Substitutions in a minibinder against a Bacteroidales outer membrane protein

The target was an outer membrane protein from Bacteroidales.

Target sequence: MRKHLYLLTLLLALTLGASAQKFALVDMQYILKNIPNYEMMNEQLETVSKRWQQEVKTLQDKAETLYKKYQSDLVFLTAEQKRQREEEIVKTEQQATELQGKYFGPEGELFNRRSKMVKPLQDEIWQAIKEIASQGGFQLVLDRSTAGIVFANPSIDISDQVLEKLGYGRKR

Starting binder: SFSLSSADDEAEVRSFREELQRIVRRYQRSGGSDDSAAFVRSVRRLKRRYEHTPNPRLRRMMGGAGDDSDVAVVYSLF

Backbone model:
Amino acid sequence: MRKHLYLLTLLLALTLGASAQKFALVDMQYILKNIPNYEMMNEQLETVSKRWQQEVKTLQDKAETLYKKYQSDLVFLTAEQKRQREEEIVKTEQQATELQGKYFGPEGELFNRRSKMVKPLQDEIWQAIKEIASQGGFQLVLDRSTAGIVFANPSIDISDQVLEKLGYGRKR
Amino acid sequence: SFSLSSADDEAEVRSFREELQRIVRRYQRSGGSDDSAAFVRSVRRLKRRYEHTPNPRLRRMMGGAGDDSDVAVVYSLF
């Protein structure tokens, strides 16, 4: 009887362990907020973005000025002069739109610069997550925001462990 | 030619994220610990569906498609 009780208890422990596929969570916003290099990258990108926004604005303001001048001159223009003024306005507007797409479009210079700048950090974070998860027996690690997880047991969040492994403990 | 538009790449990332979130919501509604293995398998199946994607954003979010690690990782820096 005692021998069967120990065996049953061992079988229950084994089945509980075997049926519990473990997964962990990370809070990438929290992790990145605590990495000073990432904040410096964002500051550099913000400075460049503001400069590029000003370049686009300059062209937009030029088009607006050309339009206002065209309107004030309108009664004095020949048909040919109207066409020339209208073409200049459209061309300037097109230049602004093209520059905005060049800088801020889906494949724009800002996106490419950000991607290249953060790639080494992304690789380091990924490696740290894999090492922690392997050591902890986790089969899956999910970013809370990517997965849309609002509430979770804090005991499955490994974000602080990731920061420690990268050298950015909470005491900073 | 390869993927010519990051708009197509963003749409693919959005599709993956939406399906991931559906899997997560289904698991959360179940409430039972016995569903965790099925949950992990469902996410791994989703990752395998996209494992050959040329999309660099999705590959980074999935922890490098073709990685021989036993650990599945999904996260985004963007």

All structures and binding effects described here were predicted by computation, and none was tested experimentally.

The first step made the binder substitutions p.Val24Ile, p.Ser36Tyr and p.Tyr75Lys. On the target, Val24 had touched Ile149, Ser36 had hydrogen-bonded to Gln21, and Tyr75 had lain against Met28, Gln122, Trp126 and Asp143. The variant was predicted to bind far more weakly and was discarded. Ile24 and Tyr36 broadened their contacts, but the binder shifted, and Lys75 kept only Trp126 of the ring's partners. A charged chain probably suited this largely nonpolar patch poorly.

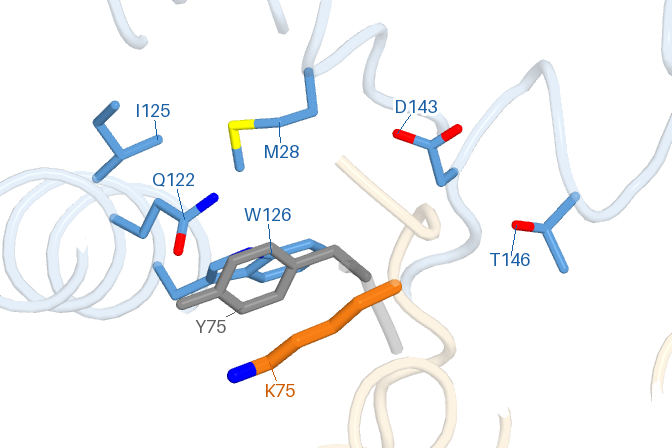
Substitution p.Tyr75Lys, with the old side chain gray, the new one orange, and target residues including Met28, Gln122 and Trp126 blue. Only one of the repeated predictions is pictured each time, with dashes for its possible hydrogen bonds; the text counts only contacts that most of the models share.

The next step combined p.Ser5Tyr, p.Ala7Leu and p.Val40Lys. Of the original residues, only Val40 had a steady partner, target Leu140. The calculation strongly disfavored the set. The binder could not be placed reliably, so a penalty for putting charge beside Leu140 remained conjecture.

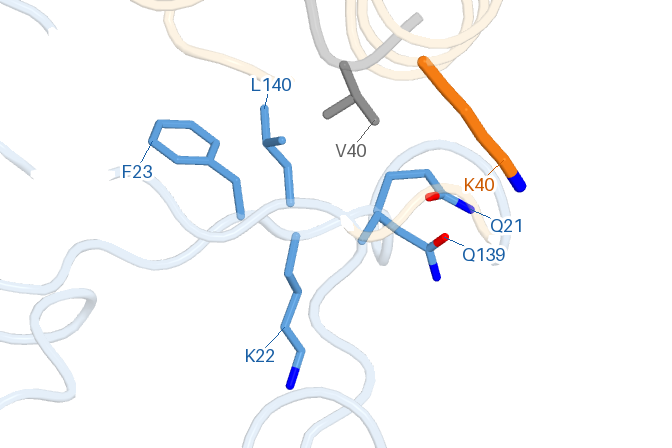
Substitution p.Val40Lys with target Phe23, Gln139 and Leu140.

The starting design then received p.Leu20Val, p.Gly63Ala and p.Tyr75Asn. Leu20 had touched target Thr146 and Ala147, the Gly63 backbone had hydrogen-bonded to target Trp126, and Tyr75 had covered the adjoining patch. The modelled interface deteriorated. In a shifted pose, Val20 met target Leu142 and Ala63 met Trp126, while Asn75 retained only target Met28 and Trp126. Loss of the aromatic ring was again a plausible cause.

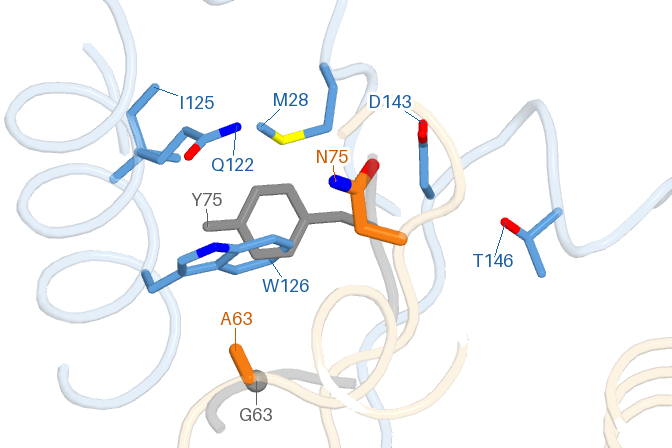
Substitutions p.Tyr75Asn and p.Gly63Ala with target Met28, Gln122 and Trp126.

Next came p.Ala7Leu, p.Ala37Leu and p.Phe78Tyr. Ala7 had lacked a steady partner, whereas Ala37 had touched target Gln21 and Phe78 target Arg114. The combination was predicted to diminish binding. Leu7 grazed target Pro106 and Tyr78 stayed on Arg114, but Leu37 made no lasting contact, suggesting that a larger residue fitted poorly there.

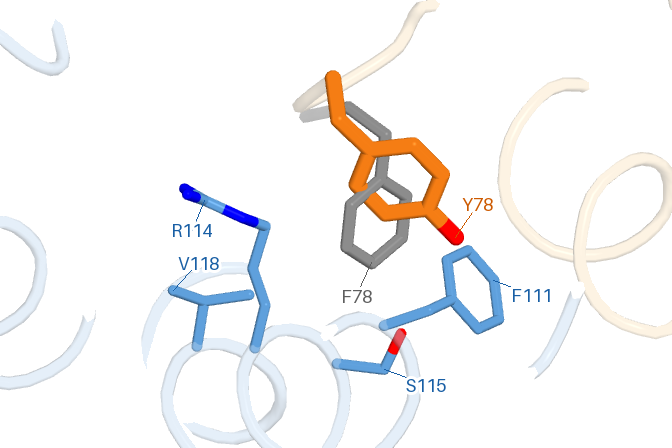
Substitution p.Phe78Tyr with target Phe111, Arg114 and Val118.

The fifth step introduced p.Ala37Ile, p.Asp67Ser and p.Phe78Val. Ala37 and Phe78 had met target Gln21 and Arg114, respectively, and Asp67 had touched target Trp126 while forming a salt bridge with Lys130. These changes were predicted to destabilize the complex. Val78 reached target Leu32, Tyr38, Val118 and Gln122, but Ile37 and Ser67 disengaged. Those losses, including the salt bridge, may have outweighed the new packing.

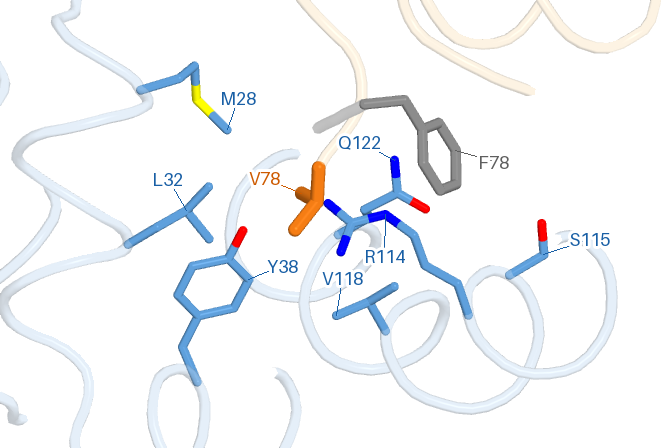
Substitution p.Phe78Val with target Leu32, Tyr38, Arg114 and Val118.

The following step tested p.Leu4Lys, p.Gly64Trp and p.Leu77Gln. Leu4 had made no steady contact, Gly64 had brushed target Trp126, and Leu77 had rested on target Leu32 and Gln122. Predicted binding weakened. Neither Lys4 nor Trp64 engaged, Gln77 only skimmed target Met28, Gln29 and Leu32, and binder Phe78 left target Arg114. A polar amide was probably a poor replacement for leucine on this hydrophobic surface.

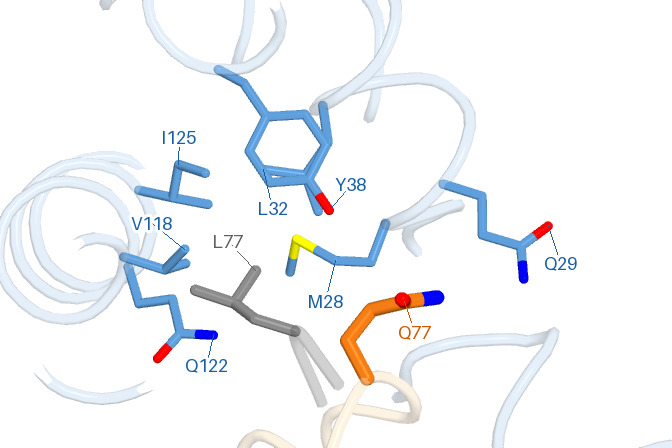
Substitution p.Leu77Gln with target Met28, Gln29 and Leu32.

The starting design, still the best design so far, next received p.Arg60Ser, p.Ala72Val and p.Val73Ala. On the target, Arg60 had touched Gln122, Ala72 had formed backbone hydrogen bonds with Gln139 and Val141, and Val73 had contacted Trp126 and Ile129. The modelled interface improved, and all three substitutions were carried forward. Val72 preserved the strand pairing and added packing against target Leu140, Ala73 retained Trp126, and the Ser60 backbone bonded to Gln122. Valine's preference for strands and its extra nonpolar surface may have helped, although its contribution was not isolated.

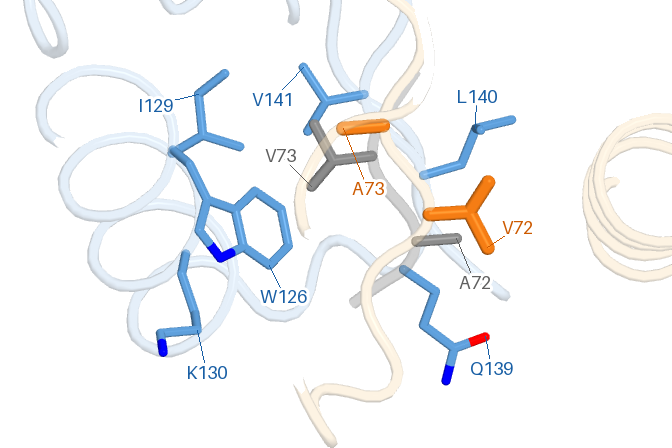
Substitutions p.Ala72Val and p.Val73Ala with target Trp126, Leu140 and Val141.

To this design were added p.Leu20Trp, p.Tyr27Phe and p.Gly63Trp. Leu20 had contacted target Leu142, Thr146 and Ala147, Tyr27 had met target Phe23, and Gly63 had grazed target Trp126. The set was predicted to diminish binding greatly and was dropped. Phe27 gained target Phe151 and Trp63 packed extensively around Trp126, but Trp20 lost Ala147, and binder Gln21 released the target segment from Thr146 to Gly148. The bulky indole at position 20 may have unseated the binder's first helix.

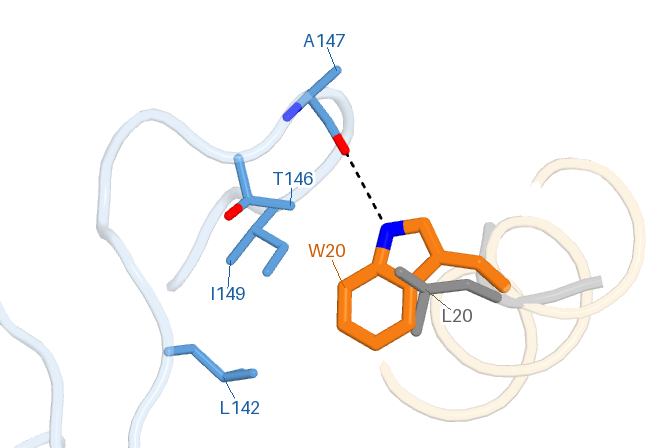
Substitution p.Leu20Trp with target Leu142, Thr146 and Ala147, the old binder superimposed on the new pose.

The ninth step comprised p.Arg17His, p.Phe39Tyr and p.Leu77Ile. On the target, Arg17 had brushed Thr146, Phe39 had touched Phe23 and Leu140, and Leu77 had nestled among Met28, Leu32, Leu121, Gln122 and Ile125. The modelled interface deteriorated sharply. His17 met Thr146 and Ile77 stayed in its pocket, but Tyr39 lost steady contact and binder Gln21 lost its bond to Thr146. An added hydroxyl at the nonpolar contact of position 39 was one possible cause.

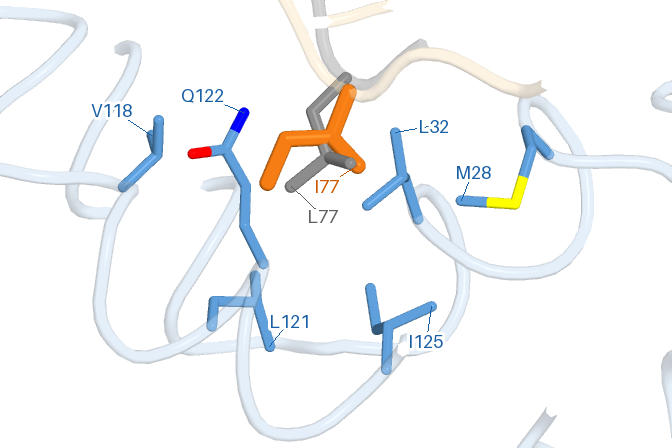
Substitution p.Leu77Ile with target Met28, Leu32 and Leu121.

Another step shortened side chains through p.Val43Ala, p.Arg57Lys and p.Leu77Val. Val43 had touched target Leu140, Arg57 had touched target Phe111, and Leu77 had filled the pocket just described. Much weaker binding was predicted. Ala43 and Lys57 kept those partners, but Val77 lost target Met28, Leu121 and Ile125, and binder Gln21 again let go. Valine was probably too short for the pocket.

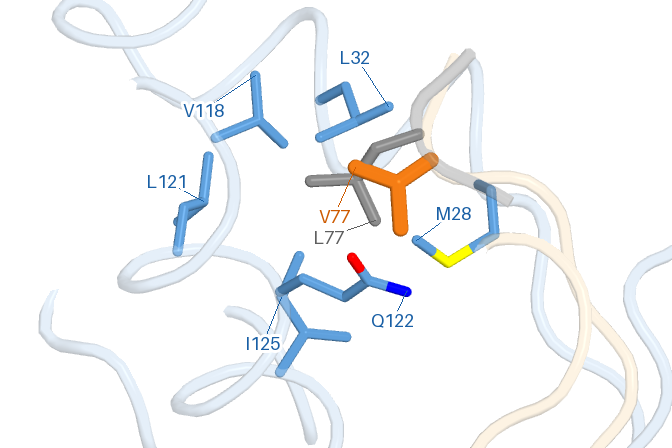
Substitution p.Leu77Val with target Met28, Leu121 and Ile125.

Then came p.Val24Leu, p.Val72Glu and the reversion p.Ala73Val. The outgoing residues had packed against target Ile149, Leu140 and Trp126, respectively. The changes were predicted to destabilize the complex severely. Leu24 kept Ile149 and Val73 regained target Ile129, while Glu72 held the backbone pairing but lost Leu140. The binder's first helix also lost contacts with target Thr146. A carboxylate beside Leu140 was plausibly costly, even with the strand still paired.

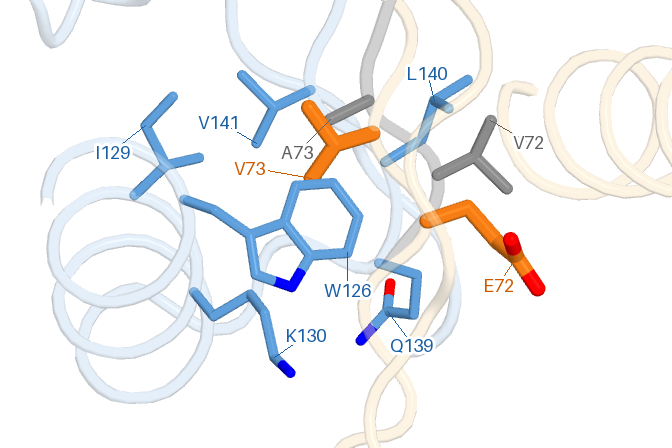
Substitutions p.Val72Glu and p.Ala73Val with target Trp126, Ile129 and Leu140.

The twelfth step brought p.Val40Ile, p.Gly63Phe and p.Tyr75Phe. On the target, Val40 had touched Gln21 and Leu140, Gly63 had grazed Trp126, and Tyr75 had by now settled against Met28, Ile125 and Ile129. The variant was predicted to bind more tightly and became the best design so far. Ile40 additionally reached target Lys22, Phe23 and Gln139, Phe63 lay against target Gln122 and Trp126, and Phe75 added Trp126 to the tyrosine's partners. Broader nonpolar packing probably outweighed the hydrogen bonds lost by binder Ser36, Ser60 and Asp67, though the credit belonged to the set as a whole.

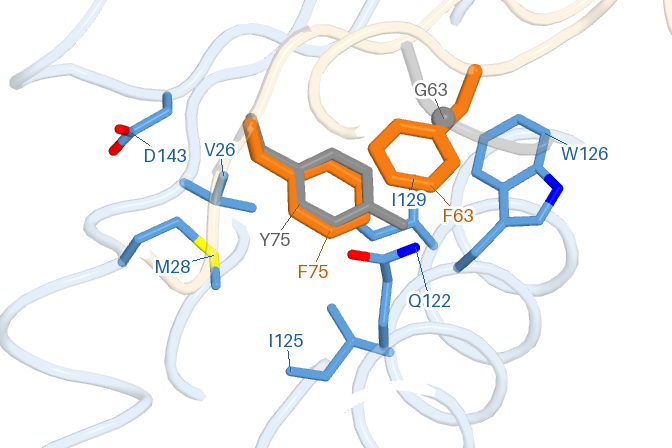
Substitutions p.Tyr75Phe and p.Gly63Phe with target Met28, Ile125, Trp126 and Ile129.

With those changes retained, p.Leu4Phe, p.Ser5Leu and p.Val71Pro were tested. Leu4 had lacked a steady partner, Ser5 had brushed target Pro106, and Val71 had touched target Trp126 and Ala133. Predicted binding was about the same, so the set was not kept. Phe4 engaged target Glu107, Leu110 and Phe111, Leu5 remained peripheral, and Pro71 exchanged Trp126 for target Lys130 and Gln139. Binder Arg57 lost Phe111, so gains and losses may have cancelled.

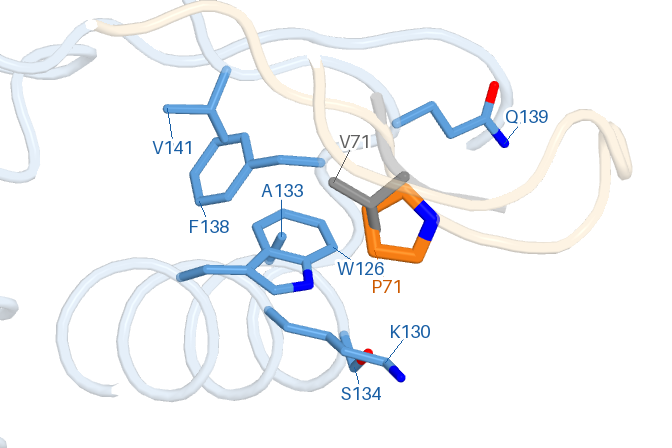
Substitution p.Val71Pro with target Trp126, Lys130 and Ala133.

A related step joined p.Leu4Phe and p.Val71Pro with p.Leu77Ile, replacing the unengaged Leu4, the Val71 beside target Trp126 and Ala133, and the pocket-filling Leu77. The calculation showed no clear preference, and nothing was adopted. Phe4 now met target Gln100, and Pro71 touched only Ala133. Ile77 traded target Met28 and Ile125 for packing against Tyr38 and Val118. Isoleucine thus seemed tolerable, suggesting that the ninth step had suffered from its other substitutions or its different background.

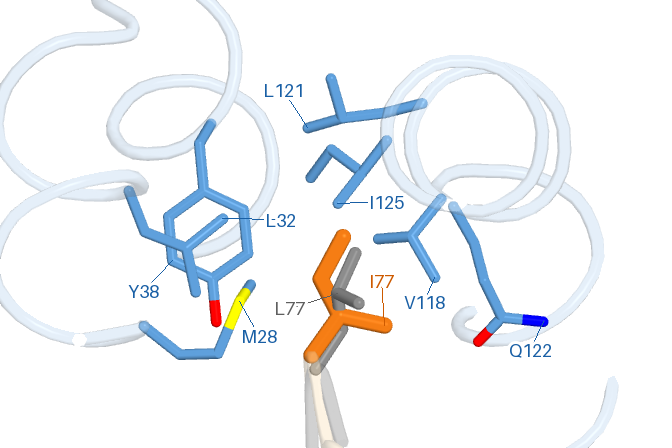
Substitution p.Leu77Ile with target Leu32, Tyr38 and Val118.

The next combination was p.Leu4Phe, p.Ser36Gln and p.Leu77Ile. Leu4 had been unengaged, Ser36 had only grazed target Gln21, and Leu77 had occupied its pocket. Predicted binding again hardly changed, and the variant was set aside. Gln36 touched target Lys22 and hydrogen-bonded to the Phe23 backbone, and Ile77 repeated its exchange, but binder Leu20 lost target Leu142. Phe4 found no lasting partner, suggesting that the binder's N-terminal loop had no settled site.

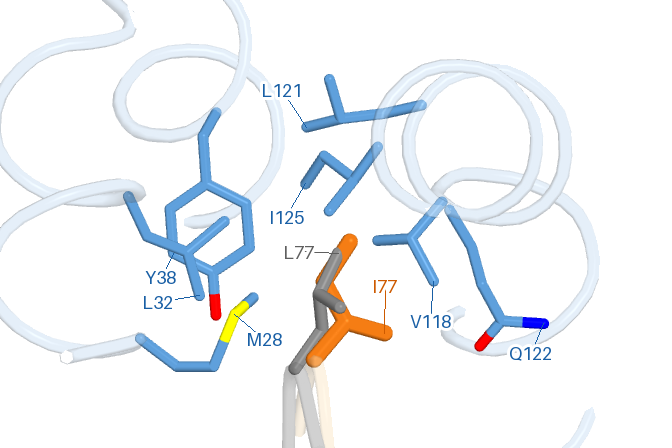
Substitution p.Leu77Ile with target Tyr38, Leu121 and Gln122.

Substitutions p.Ser36Gln, p.Val71Pro and p.Leu77Ile were also combined. Ser36 had lain near target Gln21, Val71 against target Trp126 and Ala133, and Leu77 in the pocket by target Leu32. The calculation rated this variant about equal, and it was not retained. Gln36 again bonded to target Phe23, Pro71 kept Ala133 and Ile77 stayed in the pocket. Binder Leu20 and Val72 lost their packing against target Leu142 and Leu140, perhaps offsetting the new bond.

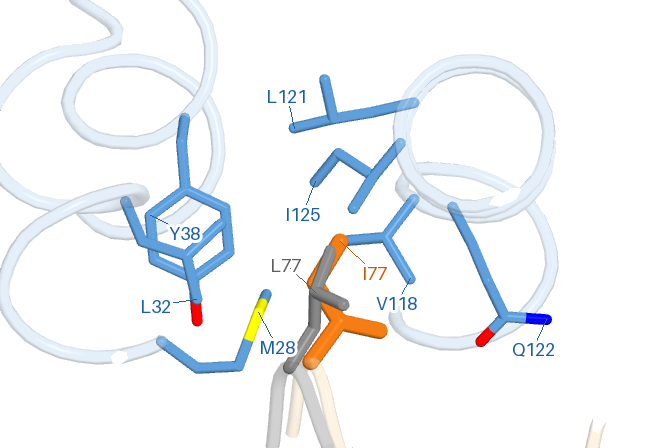
Substitution p.Leu77Ile with target Met28, Val118 and Ile125.

The best design overall came from the twelfth step. It carried p.Val40Ile, p.Arg60Ser, p.Gly63Phe, p.Ala72Val, p.Val73Ala and p.Tyr75Phe, had a confidently modelled interface, and was predicted to bind more tightly than the starting design.

Final binder: SFSLSSADDEAEVRSFREELQRIVRRYQRSGGSDDSAAFIRSVRRLKRRYEHTPNPRLRSMMFGAGDDSDVVAVFSLF

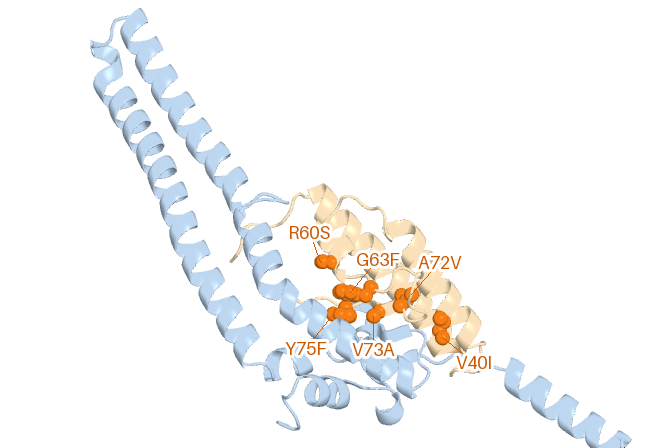
The final complex, with the target pale blue, the binder pale orange and the substituted side chains as orange spheres.

The predictions favored a binder strand whose Val72 and Val74 paired with the target backbone at Gln139, Val141 and Asp143, surrounded by nonpolar packing. Binder Phe39, Ile40, Val43 and Val72 covered target Leu140, while the aromatic Phe63 and Phe75 and the small Ala73 gathered around target Trp126. Leucine or isoleucine at binder position 77 suited the pocket by target Leu32 and Leu121. Binder Leu20 and Gln21 held the target segment around Thr146, a grip that loosened in many disfavored variants.

Because substitutions came in groups, each preference remained an inference. The calculation disfavored sets that put charge at binder positions 40, 72 or 75, removed the ring at 75, or made 77 shorter or polar. It likewise disfavored sets that enlarged Ala37, added a hydroxyl to Phe39 or changed the size of Leu20, and extra contacts from the binder's N-terminal loop brought no predicted advantage.